User: The target is a putative quinol monooxygenase from Rheinheimera.

Target sequence: MTKVYVTAELFVQPHCIEEAKLLLSHLATNSVLEDGCESYEILACTTDLNRLSTCELWSDSLAETAHWQTEHVKTTVELLQALLQQPAVVKKYSRVQNSVAAILL

Starting binder: SLIEIAIALANAISALRAMLKNAGGEEAEEIEETIEMLEEMLEETKERFKRAPEKEEKQSGSKRKNQ

Model: All structures and binding outcomes here are computed predictions, with no measured affinities behind them.

User: Do E4D and P53K together compromise binding relative to the starting design?

Model: No, a large improvement is predicted, and both are carried forward. In the binder's second helix, Pro53 has no lasting contact, whereas Lys53 forms a salt bridge with the target's Glu19 and lies against Ala82 and Leu83. In the first helix, Asp4 only grazes the target's Leu22, which Glu4 rested on. The new charge pair and the removal of a helix-straining proline plausibly help, though neither replacement is tested alone.

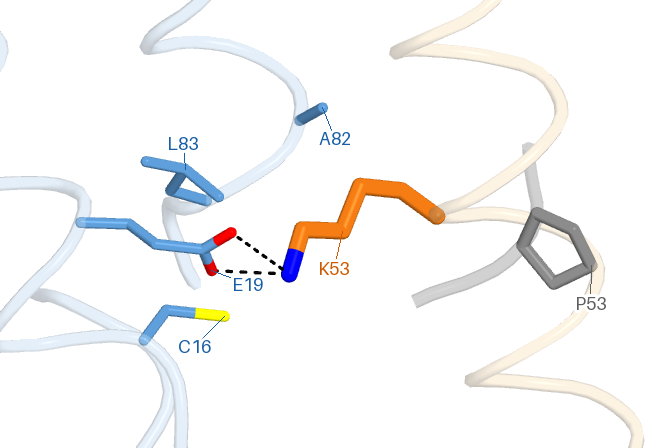
P53K near the target's Glu19, Ala82 and Leu83, with the old side chain gray, the new one orange and target residues blue. In every panel, a dashed line is a polar contact in that particular model; the text goes by what most predictions agree on, which may be fewer bonds.

User: How do E43K and K46G affect the thermodynamic favourability of binding?

Model: It is predicted to go down. Lys43 removes a like charge near the target's Glu78 but makes no stable contact. Gly46 gives up Lys46's salt bridge to Glu78 and its packing against the target's Thr75, Glu78 and Leu79, which may outweigh any relief from repulsion.

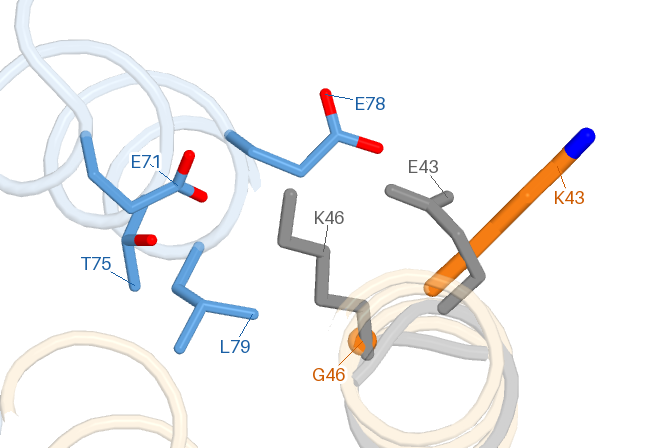
K46G and E43K with the target's Glu71, Thr75, Glu78 and Leu79.

User: Is the variant with R17F and K53M predicted to bind more strongly?

Model: No, it appears to bind far more weakly. The binder's Arg17 pairs with the target's Glu71, while Phe17 finds no partner. Met53 still meets the target's Ala82 but loses Glu19 and Leu83. Uncharged side chains cannot sustain these salt bridges, a likely cause, though the two effects cannot be separated.

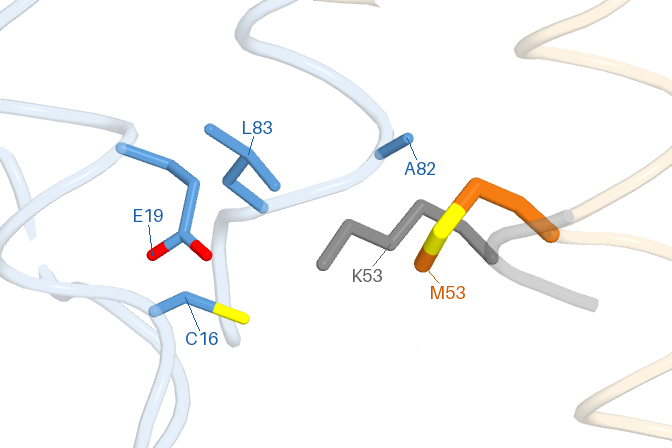
K53M beside the target's Glu19, Ala82 and Leu83.

User: Is E57R expected to increase affinity for the target?

Model: No real change is expected, so Glu57 stays. It hydrogen-bonds to Gln13 in a target loop, whereas Arg57 only brushes Gln13 and Ala82. That bond seems to contribute little.

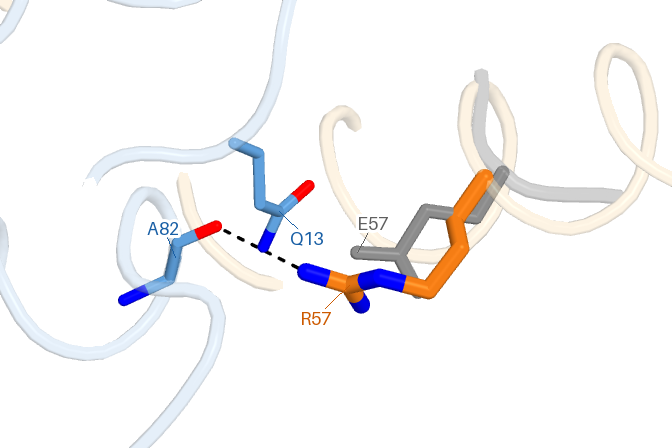
E57R near the target's Gln13 and Ala82.

User: Assess whether the variant with K46R and F49Y is likely to gain or lose affinity.

Model: It is predicted to lose a great deal. Arg46 bridges to the target's Glu71 instead of Glu78 and hydrogen-bonds to Thr75. Tyr49 keeps Phe49's contact with the target's Leu79 but loses Leu83. A hydroxyl may suit that nonpolar patch poorly, or the redirected charge may be responsible.

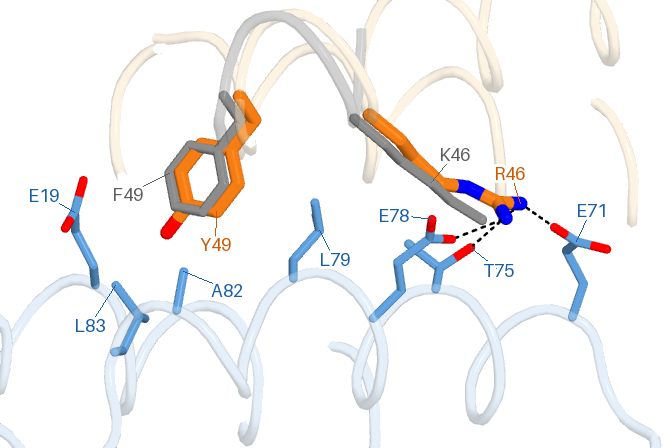
K46R and F49Y with the target's Glu71, Thr75, Glu78, Leu79 and Leu83.

User: Is the interaction likely to be reinforced by I3F and E56T?

Model: No, the prediction is that it is severely undermined. Phe3 keeps Ile3's contacts with the target's Glu19, Leu22 and Leu23 and adds Leu79, while Thr56 loses a faint touch on the target's His15. Elsewhere, the binder's Asn11 gains a hydrogen bond to His26, but its Arg17 loses Glu71 and its Lys53 leaves Leu83. The bulkier ring may change how the helices sit.

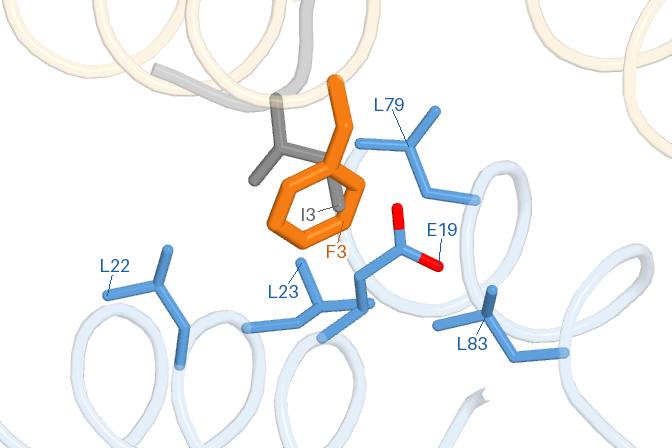
I3F among the target's Glu19, Leu22, Leu23 and Leu79.

User: Do A6Q and N11Q compromise binding relative to the best design so far?

Model: Yes, heavily, in the prediction. Gln6 presses on the target's Leu79, which Ala6 only skims, and Gln11 stays marginal at His26 while losing a light contact with Asn30. The binder shifts, separating its Ile3 from the target's Leu23 and its Arg17 from Glu71. The longer side chains may not fit the earlier arrangement.

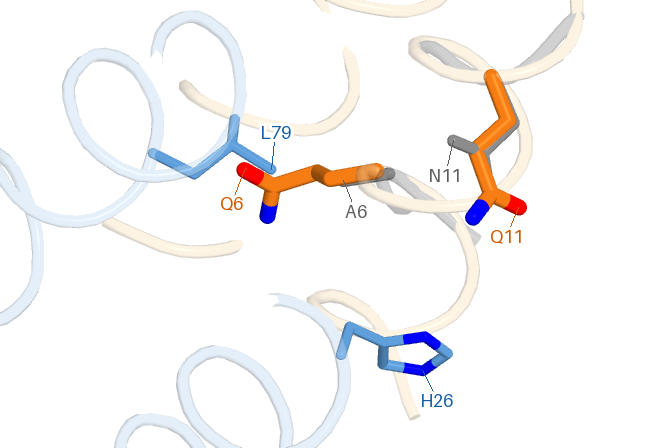
N11Q and A6Q near the target's His26 and Leu79, with the old binder laid onto the new pose.

User: How does A10K affect the favourability of binding?

Model: The computed favourability drops sharply. The binder's Ala10 sits just within reach of the target's His26, Glu71 and Thr75. With lysine there, the binder cannot be placed reliably, so crowding is only a guess at the cause.

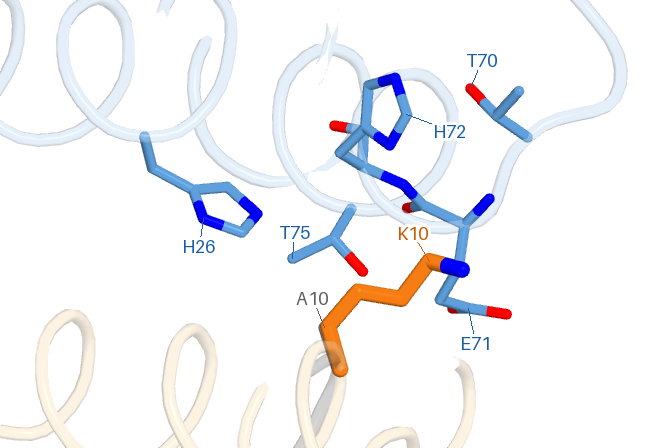
A10K near the target's His26, Glu71 and Thr75, with the variant laid onto the earlier design's pose.

User: Is the A10P variant predicted to bind more strongly?

Model: No, it appears to bind much more weakly. Pro10 still grazes the target's Glu71 and Thr75, but the binder's Arg17 loses its salt bridge to Glu71. Proline lacks the backbone hydrogen a helix needs for bonding and probably distorts the first helix.

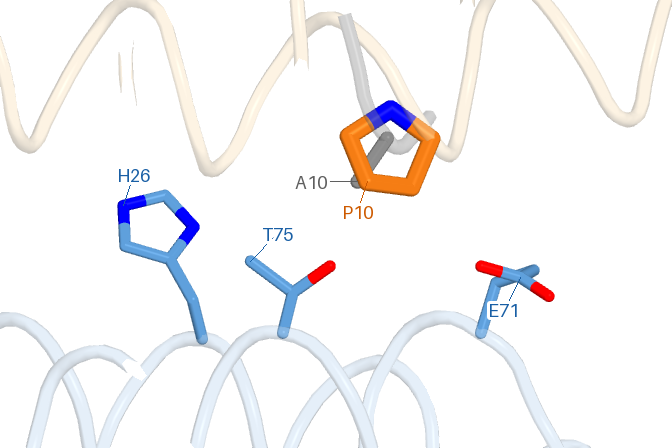
A10P beside the target's His26, Glu71 and Thr75.

User: Is E57Y expected to increase affinity?

Model: No, it is expected to stay about the same, and Glu57 is kept. Tyr57 trades the hydrogen bond to the target's Gln13 for a glancing contact. As with arginine, this suggests a tolerant position at the edge of the interface.

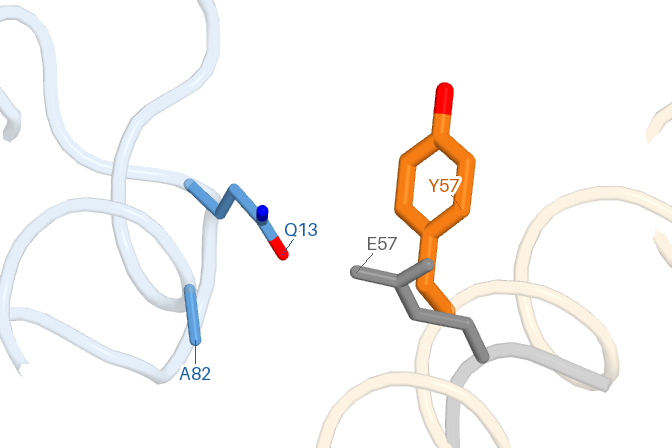
E57Y near the target's Gln13 and Ala82.

User: Is the variant with A6E and K46R likely to gain or lose affinity?

Model: A large loss is predicted, and the complex is too uncertain for new contacts to be read. Glu6 would bring a charge close to the target's nonpolar Leu79, while Arg46 replaces the lysine paired with Glu78. Both positions also changed in earlier weaker variants, but never alone, so either could be responsible.

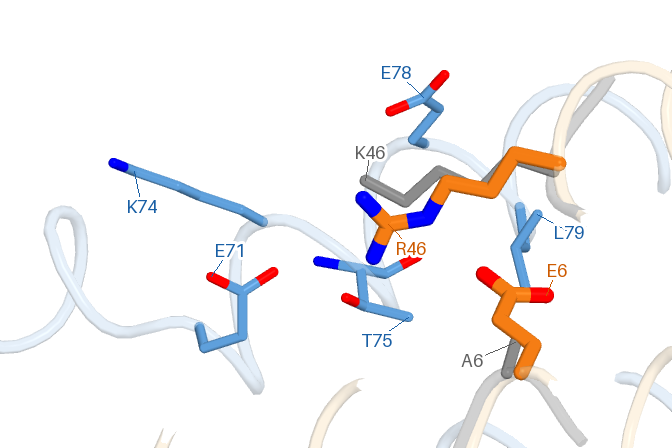
K46R and A6E near the target's Thr75, Glu78 and Leu79, with the variant laid onto the earlier design's pose.

User: Is the interaction likely to be reinforced by I7F?

Model: Yes, it is predicted to be reinforced, and this becomes the best design so far. Ile7 rests against the target's His26, while Phe7 also reaches Leu23, His72, Thr75 and Thr76, apparently filling a hollow between target helices. The binder's Asp4 now hydrogen-bonds to His26, and its Ala10 and Ile13 settle against Glu71.

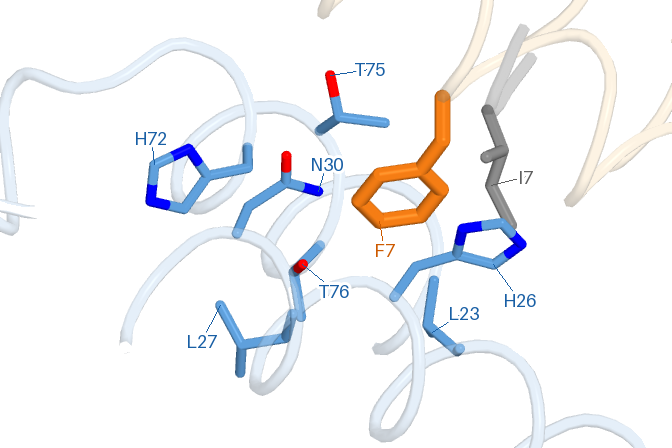
I7F among the target's Leu23, His26, His72, Thr75 and Thr76.

User: Do S14N and E33R compromise binding relative to that design?

Model: Yes, weaker binding is predicted. Ser14 only skims the target's Glu71, whereas Asn14 hydrogen-bonds to that residue's backbone and to His72. Binder position 33 stays clear of the target with either side chain. These contacts do not explain the loss.

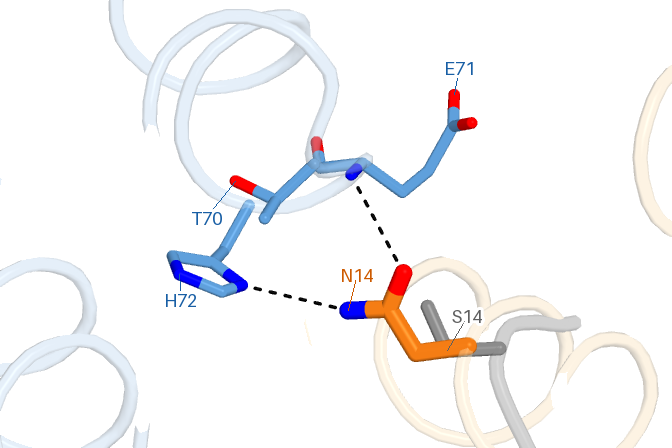
S14N beside the target's Glu71 and His72.

User: How does A10R affect the favourability of binding?

Model: It is predicted to fall. Arg10 makes its own salt bridge with the target's Glu71, but the binder's Arg17 and Ile13 lose that residue, and its Lys46 leaves Thr75. The long side chain seems to displace useful contacts, consistent with this position suiting a small, helix-friendly residue.

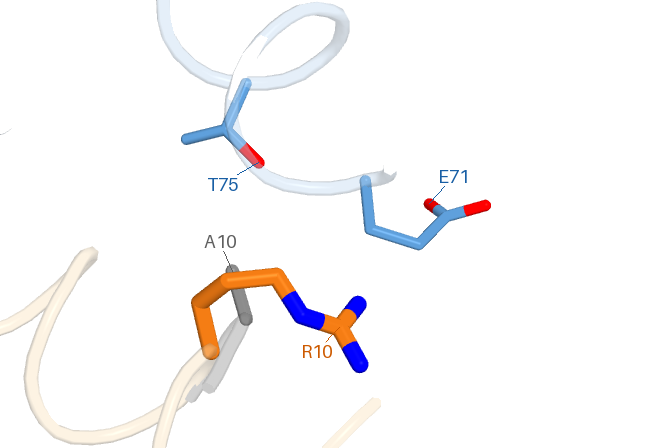
A10R with the target's Glu71 and Thr75.

User: Is the S60R variant predicted to bind more strongly?

Model: No, it appears comparable, so Ser60 remains. Serine in this binder loop has no lasting contact, while Arg60 lies against the target's His15. A contact from a probably flexible segment may add little.

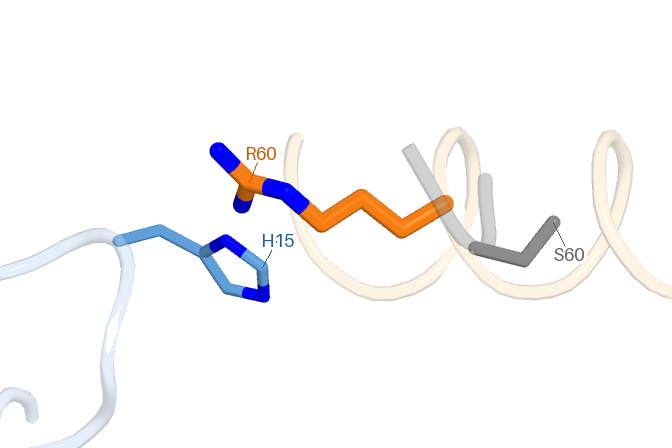
S60R next to the target's His15.

User: Is F7M expected to increase affinity?

Model: No, little change is expected, and Phe7 is retained. Met7 keeps the contacts with the target's Leu23, His26, His72 and Thr75, losing only Thr76. Nonpolar reach therefore seems to matter more here than an aromatic ring.

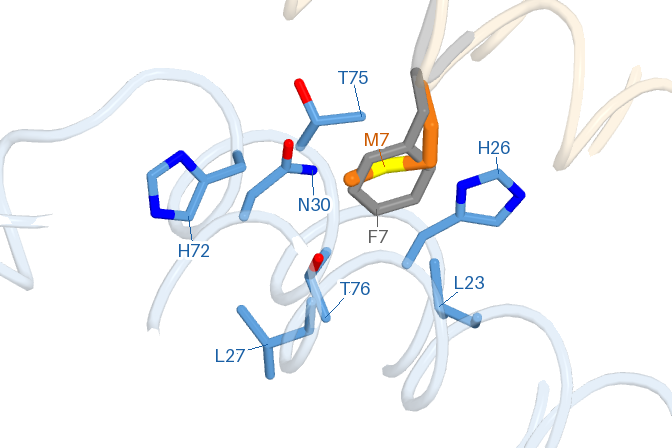
F7M among the target's Leu23, His26, His72, Thr75 and Thr76.

User: Which design is best overall?

Model: The one carrying E4D, I7F and P53K. It has a confidently modelled interface and is predicted to bind far better than the start.

Final sequence: SLIDIAFALANAISALRAMLKNAGGEEAEEIEETIEMLEEMLEETKERFKRAKEKEEKQSGSKRKNQ

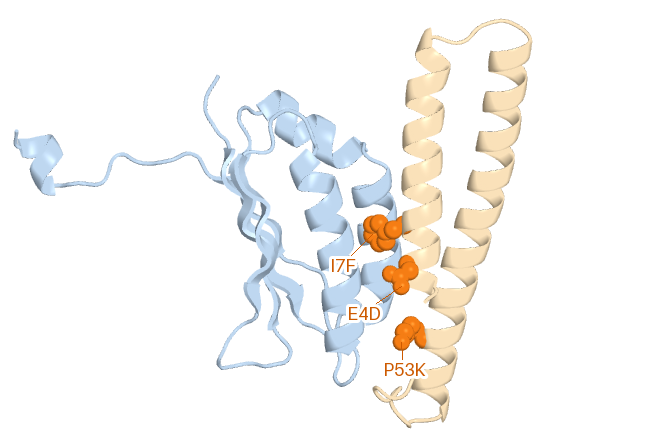
The final complex, with the target pale blue, the binder pale orange and side chains that differ from the start as orange spheres.

User: What does this target want from a binder?

Model: The predictions favor a nonpolar core flanked by positive charges. Binder position 7 wants a large nonpolar side chain, phenylalanine or methionine, reaching the target's Leu23, His26, His72 and Thr75. The binder's Ile3 covers Leu22 and Leu23, and its Phe49 covers Leu79, Ala82 and Leu83.

Around these, target glutamates take basic partners from the binder: Glu19 takes Lys53, Glu71 takes Arg17, and Glu78 takes Lys46 and Lys50. Every variant that loses the Arg17 bridge is predicted to bind more weakly, although other things change in each.

The predictions favor keeping alanine at binder position 10 and avoiding lysine, arginine or proline there. Larger residues at positions 3, 6, 46 and 49 also call for caution, though that evidence comes only from paired replacements. Positions 57 and 60 tolerate the changes tried without benefit, and an added hydrogen bond or salt bridge offers no predicted gain when it displaces established contacts.